# Mutational analysis of a nanobody designed against a Spo0A C-terminal domain-containing protein

The target is a sporulation initiation factor Spo0A C-terminal domain-containing protein from Lachnospiraceae, possibly represented by just one domain: MYDVRHVLRKAGLRSTYSGYNYLASAVALVLKDQEFYMKNVTSNLYRVVGEQYGVSNMCVEAAIRTMINSYWNQNSNKILSPLLGYPVFDKPTASEFISMLADYIQDHSSR

The starting binder is a nanobody (VHH): EVQLVESGGGLVQAGGSLRLSCVASGIKLRKNITAWYRQPPGNERDWVATIRGEYVLAADSVKGRFTVSRDNAKNTLYLQMNSLEPEDTATYYCWDYQARIWGQGTLVTVSS

The two are predicted to dock like this:
Amino acid sequence: MYDVRHVLRKAGLRSTYSGYNYLASAVALVLKDQEFYMKNVTSNLYRVVGEQYGVSNMCVEAAIRTMINSYWNQNSNKILSPLLGYPVFDKPTASEFISMLADYIQDHSSR
Amino acid sequence: EVQLVESGGGLVQAGGSLRLSCVASGIKLRKNITAWYRQPPGNERDWVATIRGEYVLAADSVKGRFTVSRDNAKNTLYLQMNSLEPEDTATYYCWDYQARIWGQGTLVTVSS
């Protein structure tokens, strides 16, 4: 069974990023109820993560986006594509990145 | 019902070759994105190679040694493994990204 933080580490994300904990929480929530949280990420997903950390939903999204920017500039698709097993040509949005990680965990945990 | 069934695994000496097969039913491999993964003993599954249409992507660790191909008439995915090394020892799995289903796996053991 894959846990969220293990997969983040395998993807090459660093726990020193300010958005790391927000991303971990976001992926965990999506795994519990993907339809609800992905239907409106700002109102449903980022809000709930923000409540967990005492910050706004906009702060959550911004921190995750900043982390993805740094991640992509350093690694591009050199770690993400081999992890997922398909090419990722463009930098993903925050919601796309969360969805990709959640799908990966779900697909590999179903064994 | 969608199924993926791997075969062709076995014991081979280092430097040797094997060809693995993955026979699909309930889906058309030519229309899908499919991949080979492997799970070394005591380790997690690692990606080996993916085929999408005529496009092939392979892990750096197997480039030049492993070749992926597909026989559309037989609805079968192949993994040709050459220059095998002991670290290639693993259970090899077929995965379909659209159906989100794994095969049962076939064991490859590479002895030194």

The site centers on a target loop that includes G85, Y86 and P87, along with nearby helical residues, notably L84 and the acidic D103 and D107. Binder Y37, T50 and Y97 hydrogen-bond to the target backbone at L84 and G85, while binder W95, R100 and W102 meet the acidic helix. Elsewhere, binder E44 forms a salt bridge with target K10.

All structures are computed models of the complex, and the outcomes drawn from them are predictions rather than measurements. Numbering is sequential along each chain and follows no antibody scheme. Every mutation is in the binder, and each step is built on and compared with the current lead, the best design up to that point.

Step 1. Y97F/R100G is strongly disfavored by the calculation. In the binder's CDR3, Y97 hydrogen-bonds to the backbone of target L84 and G85, while R100 forms salt bridges with target D103 and D107 and a hydrogen bond with Q106. Phenylalanine lacks the hydroxyl and glycine has no side chain, so either loss could matter. The variant cannot be placed reliably on the target.

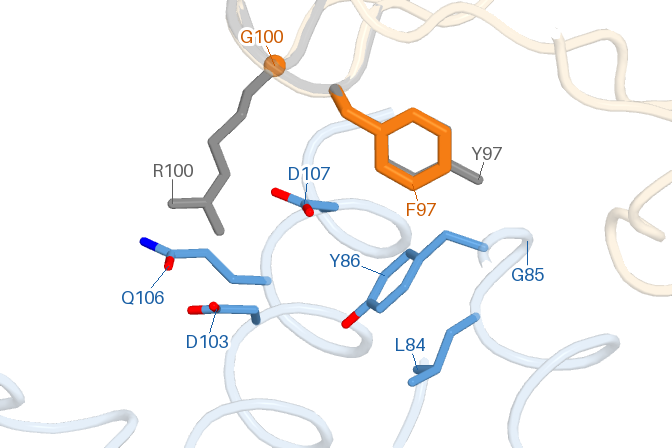
Y97F/R100G is overlaid on the earlier pose, with old side chains in gray, new ones in orange, and target L84, G85, Y86, D103, Q106 and D107 in blue. Each close-up shows one of several predicted models, with close polar atoms joined by dashes; some don't hold up in repeat predictions, and the text doesn't count them.

Step 2. The calculation strongly disfavors T50Y. Binder T50, in CDR2, hydrogen-bonds to the backbone of target G85. A tyrosine ring is probably too large for a position so close to the target's main chain, although the variant gives no dependable pose in which to check this.

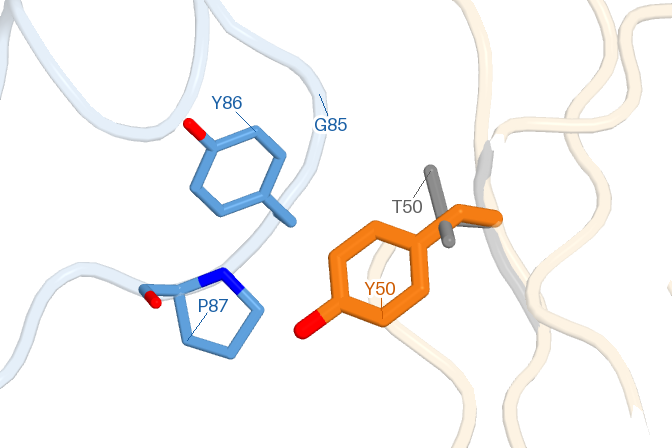
T50Y is overlaid on the earlier pose beside target G85, Y86 and P87.

Step 3. T50R is also disfavored by a wide margin, and its placement is uncertain. Arginine can donate hydrogen bonds, but its donors lie toward the end of a long chain, probably too far out to replace threonine's short link to target G85.

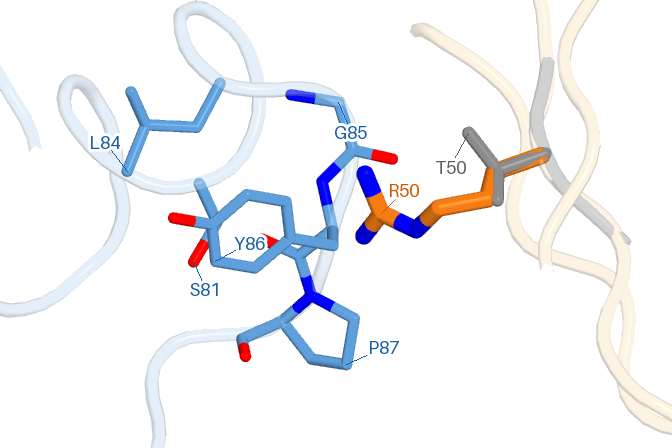
T50R is superimposed on the earlier pose near target S81, L84, G85, Y86 and P87.

Step 4. Y97R/R100A is heavily disfavored. Alanine cannot pair with target D103 and D107, and arginine replaces the ring that rests against target G85 and Y86. A positive charge at binder position 97 does not appear to substitute for the one at 100, but without a reliable pose the new contacts are unknown.

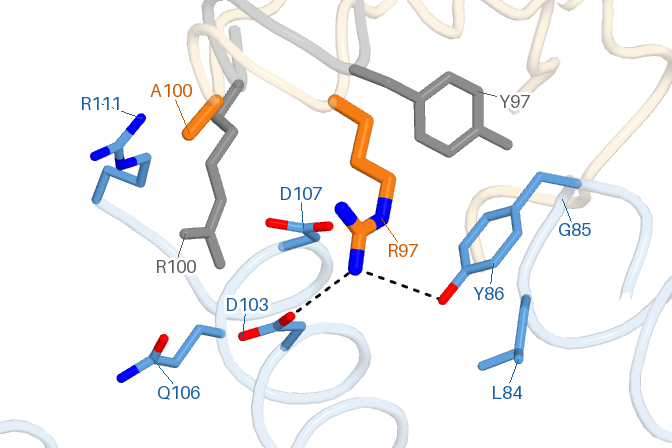
Y97R/R100A is shown with target L84, G85, Y86, D103, Q106, D107 and R111.

Step 5. R100A alone is strongly disfavored by the calculation. It removes the guanidinium group that engages target D103, Q106 and D107, and no well-defined complex emerges. Since binder Y97 is intact, this mutation is sufficient for a large penalty, which suggests that the arginine anchors CDR3 to the acidic helix.

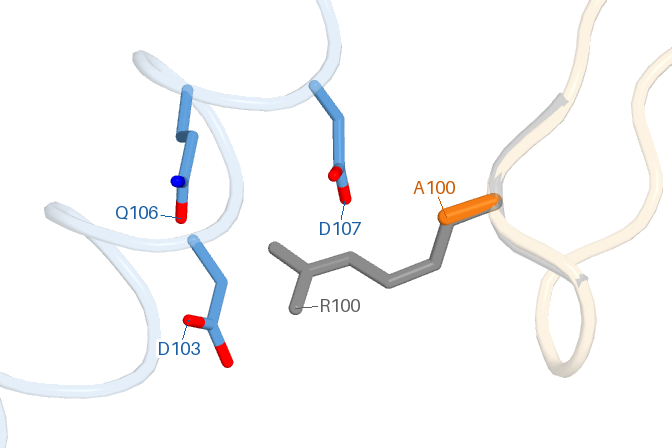
R100A is overlaid on the earlier pose beside target D103, Q106 and D107.

Step 6. Y97Q/R100L is sharply disfavored. Glutamine could in principle hydrogen-bond to the target backbone as the tyrosine does, but leucine offers only a hydrophobic surface to target D103 and D107. The binding geometry is unresolved, and the missing arginine may be enough to explain the result.

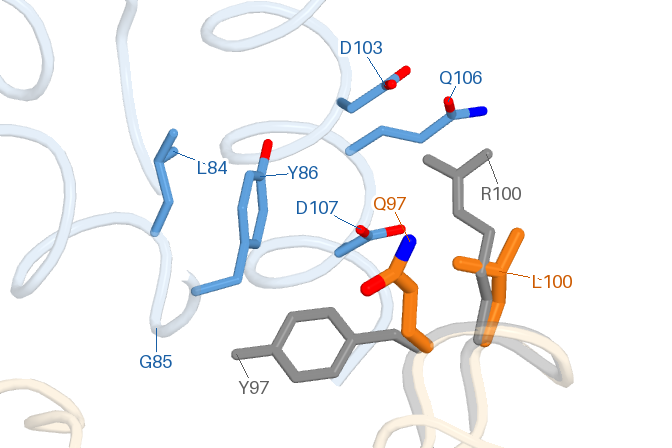
Y97Q/R100L is superimposed on the earlier pose with target L84, G85, Y86, D103, Q106 and D107.

Step 7. The calculation heavily disfavors T50H/Y55L. Binder Y55, in CDR2, only grazes target P87 and F89, whereas T50 is hydrogen-bonded to target G85. Crowding by histidine would fit the earlier results at position 50, but the pose is uncertain and the two mutations cannot be separated.

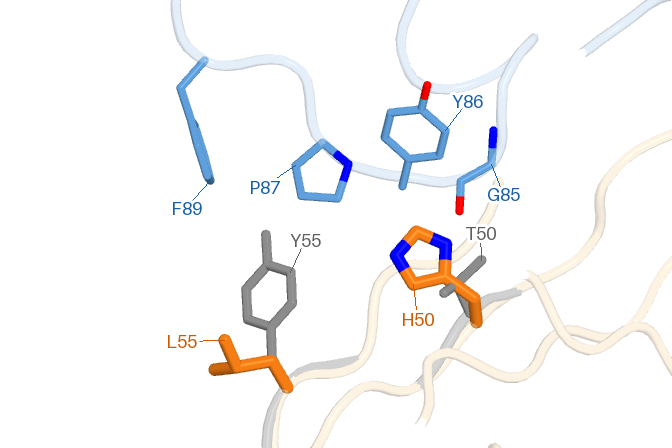
T50H/Y55L is overlaid on the earlier pose near target G85, Y86, P87 and F89.

Step 8. T50I is strongly disfavored and yields no trustworthy pose. Isoleucine is branched like threonine, but it is somewhat larger and has no hydroxyl to offer the backbone of target G85. The position therefore seems sensitive to a modest gain in size, a loss of polarity, or both.

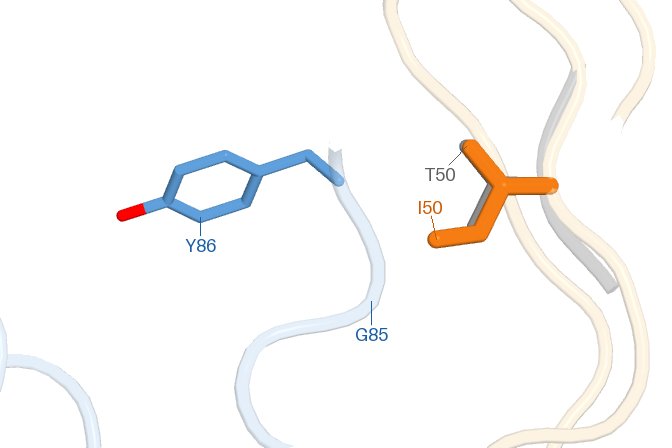
T50I is superimposed on the earlier pose beside target G85 and Y86.

Step 9. L57I/Y97R is disfavored by the calculation. In the binder's CDR2, leucine sits against target P87, which isoleucine scarcely reaches. Binder R97 contacts and hydrogen-bonds to target Y86 but gives up the tyrosine's backbone bonds to L84 and G85. Binder I33 also comes against target Y86, and binder W95 loses target D107. The cost could arise from either mutation.

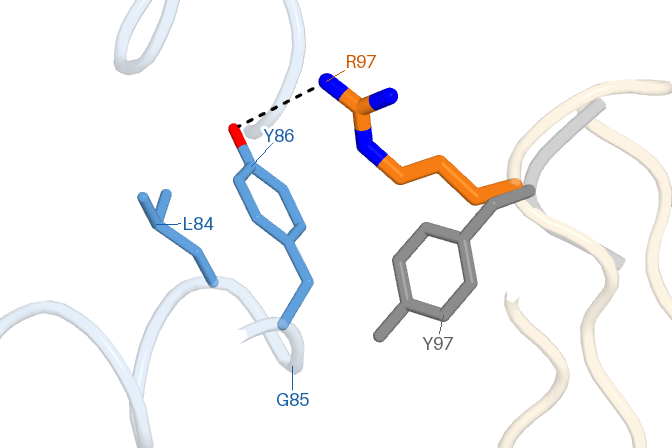
Y97R is shown with target L84, G85 and Y86.

Step 10. R100K is disfavored by a large margin, with no reliable placement on the target. Lysine preserves the positive charge, so charge alone appears insufficient. Arginine's longer reach and broad, flat array of donors probably let it engage target D103, Q106 and D107 together.

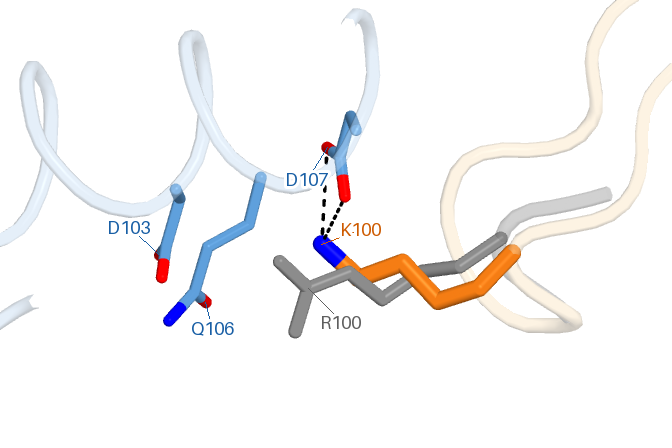
R100K is shown with target D103, Q106 and D107.

Step 11. The calculation strongly disfavors R100Y as well. Tyrosine supplies bulk and a hydrogen-bonding group, but it cannot form salt bridges with target D103 and D107, which may be why no convincing complex results. The starting design remains the current lead.

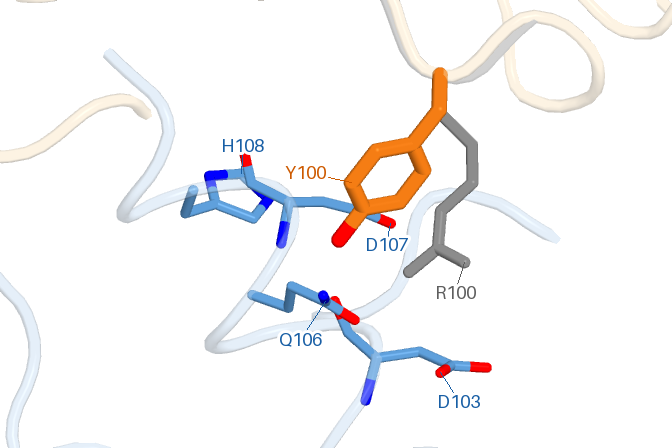
R100Y is overlaid on the earlier pose near target D103, Q106, D107 and H108.

Step 12. Y55E/W95R is heavily disfavored. Glutamate puts a charge where binder Y55 brushes the nonpolar target residues P87 and F89, and arginine replaces the CDR3 tryptophan lying against target D107. Pairing arginine with that aspartate is chemically plausible, but the variant has no dependable pose, and neither mutation can be singled out.

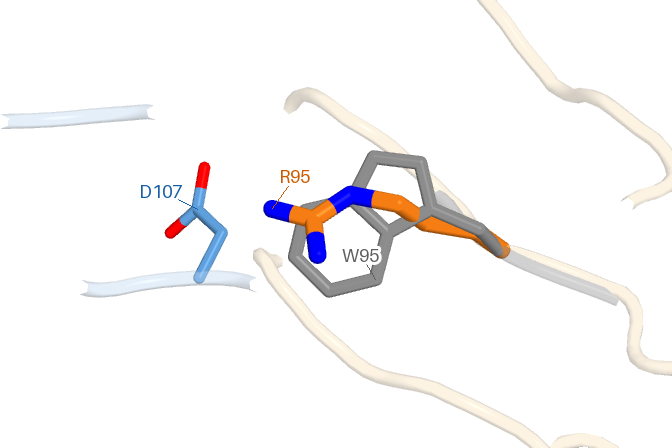
W95R is superimposed on the earlier pose beside target D107.

Step 13. R52A is favored by the calculation and is carried forward into the current lead. Neither arginine nor alanine at this CDR2 position makes a persistent target contact in this comparison, so the contacts do not explain the gain. Removing a long, charged side chain may help the neighboring binder residues settle against the target.

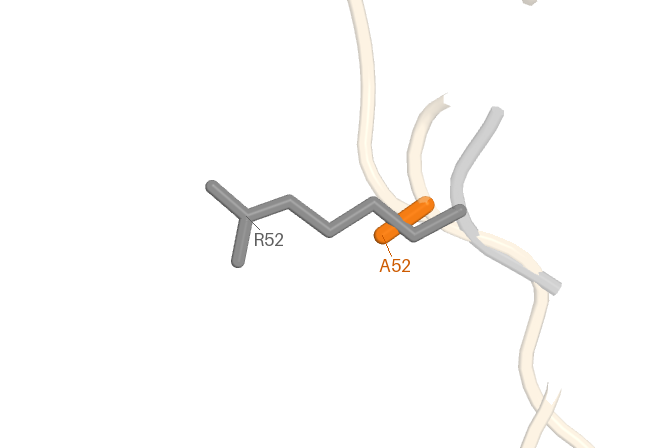
R52A is shown with no target residue near enough to be drawn.

Step 14. Y97M is essentially neutral in the calculation and is not retained. Methionine keeps the packing against target Y86 but loses the backbone bonds to L84 and G85. Binder I33 gains contact with target Y86, while target G85 gains a backbone bond from binder Y37 and packing from binder T50. Binder L57 and W95 lose target Y86 and D107, respectively. These shifts may offset one another, and the tyrosine's hydrogen bonds appear dispensable here.

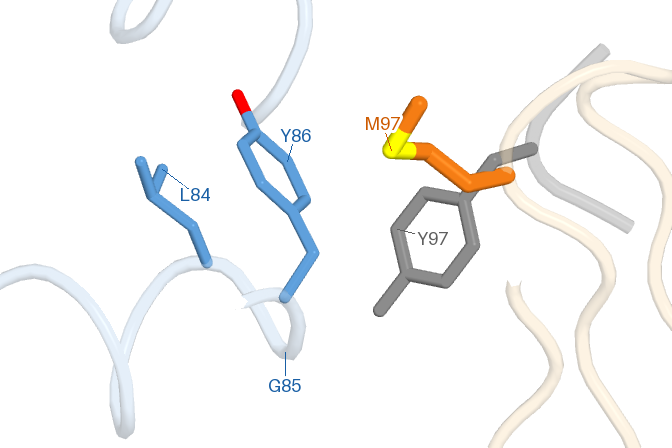
Y97M is shown with target L84, G85 and Y86.

Step 15. The calculation favors L57M, which joins R52A in the current lead. Leucine at this stage contacts target Y86 and P87, and methionine keeps both while also reaching target S81. Its longer, unbranched side chain probably follows this surface more closely, extending the packing without adding a charge.

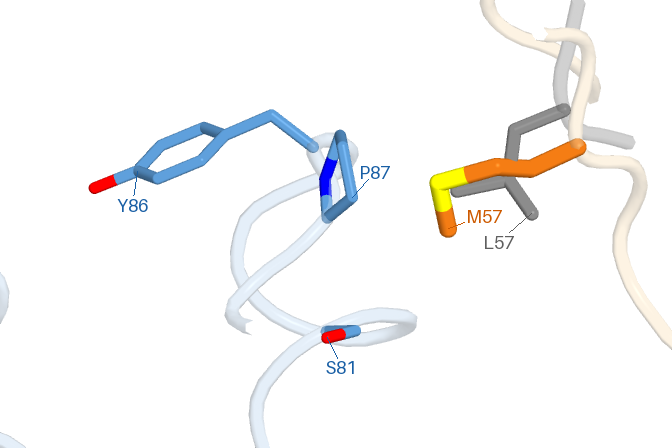
L57M is shown with target S81, Y86 and P87.

Step 16. E54S/Y97K is favored, and both mutations enter the current lead. Binder position 54, in CDR2, has no lasting target contact before or after. Binder K97 gives up the tyrosine's contacts with target L84 and G85 but still lies against Y86. Binder I33 and W95 now also meet that target residue, with W95 leaving target D107. Lysine can suit an aromatic neighbor through its aliphatic stem and positive charge. However, partly similar shifts bring no net gain in steps 9 and 14, and the benefit could equally come from E54S.

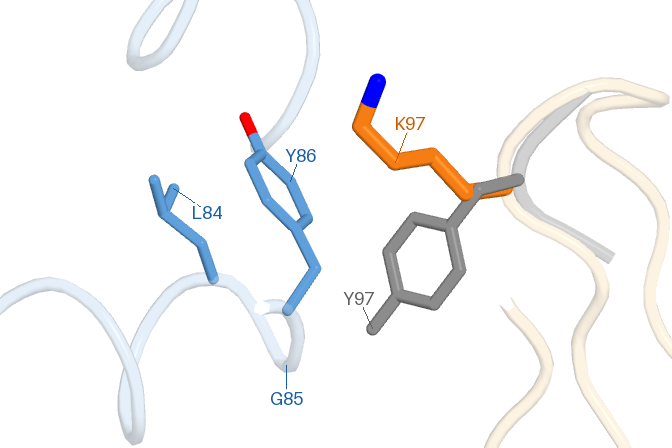
Y97K is shown with target L84, G85 and Y86.

Step 17. Y55W/R100S is strongly disfavored by the calculation. Binder Y55 now rests against target P87 and F89, and tryptophan retains only F89. Serine hydrogen-bonds to target D107 but loses the arginine's salt bridges and its bond to target Q106. That loss agrees with the earlier results at position 100, though the tryptophan may add to the penalty.

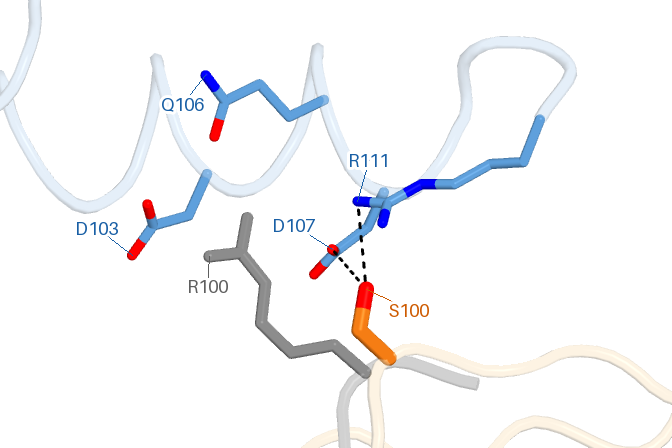
R100S is shown with target D103, Q106, D107 and R111.

Step 18. T50G is disfavored relative to the current lead. Threonine both hydrogen-bonds to target G85 and fits against it, whereas glycine maintains no target contact. Since glycine cannot crowd the site, the result suggests that threonine contributes something of its own, although added backbone flexibility could also play a part.

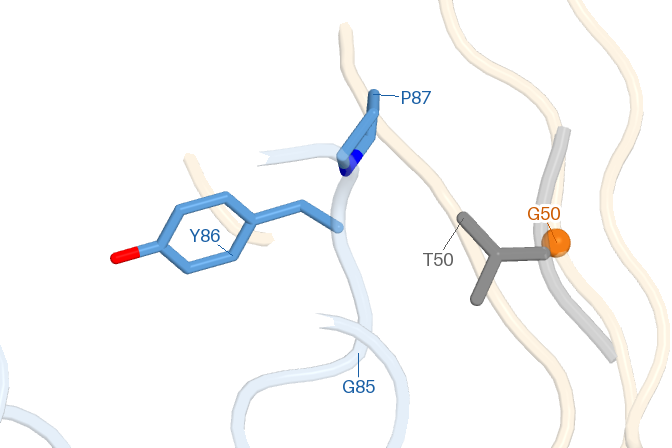
T50G is shown with target G85, Y86 and P87.

Step 19. The calculation disfavors T50N by a wide margin. Asparagine still touches target G85 but lacks the backbone bond, and binder M57 loses target Y86. New interactions fail to compensate: binder Y37 bonds to the target G85 backbone, binder D46 forms a salt bridge with target K10, and binder Y93 meets target R111. Polarity seems insufficient without threonine's compact geometry.

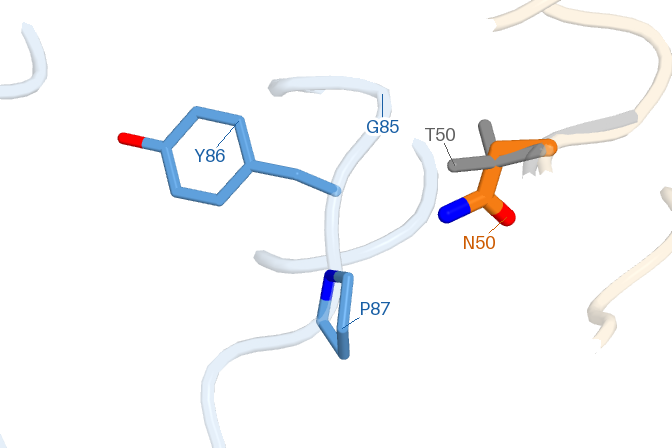
T50N is shown with target G85, Y86 and P87.

The best design overall comes from step 16 and carries R52A/E54S/L57M/Y97K. It is strongly favored over the starting design, and its interface is predicted with confidence.

Its sequence is: EVQLVESGGGLVQAGGSLRLSCVASGIKLRKNITAWYRQPPGNERDWVATIAGSYVMAADSVKGRFTVSRDNAKNTLYLQMNSLEPEDTATYYCWDKQARIWGQGTLVTVSS

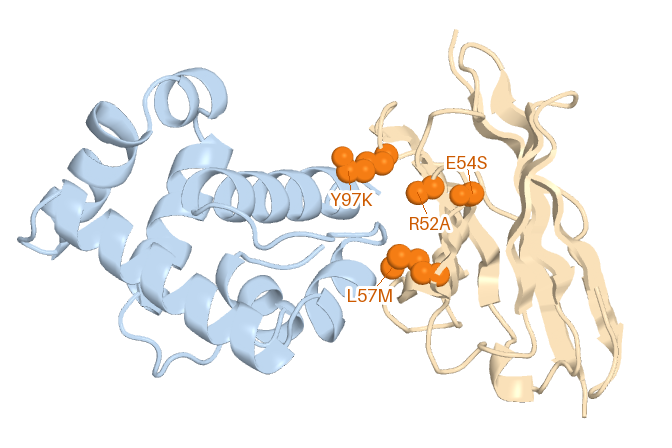
The whole final complex is shown with the target in pale blue, the binder in pale orange, and the side chains that differ from the start as orange spheres.

The predictions favor a binder that holds both the target's acidic helix and its G85 loop. Arginine is preferred at binder position 100, facing target D103, Q106 and D107, and even lysine does not replace it. At binder position 50, threonine offers a compact hydrogen-bonding partner for the target G85 backbone and is preferred to every alternative tried.

Around target Y86 and P87, the predictions favor close packing, with flexible methionine at binder position 57 extending to target S81. Binder position 97 is more permissive: tyrosine and methionine perform comparably, and lysine is favored together with serine at 54. Alanine is preferred to arginine at binder position 52 and touches target P87 in the final model. Binder I33 and the framework residues Y37, E44, W47 and W102 also form part of the interface, but their preferences are untested.

The changes to avoid, on these predictions, are replacing binder R100 and either enlarging or removing the side chain of T50. The aromatic binder residues Y55 and W95 are reasonable to keep, although the evidence against changing them comes only from paired mutations.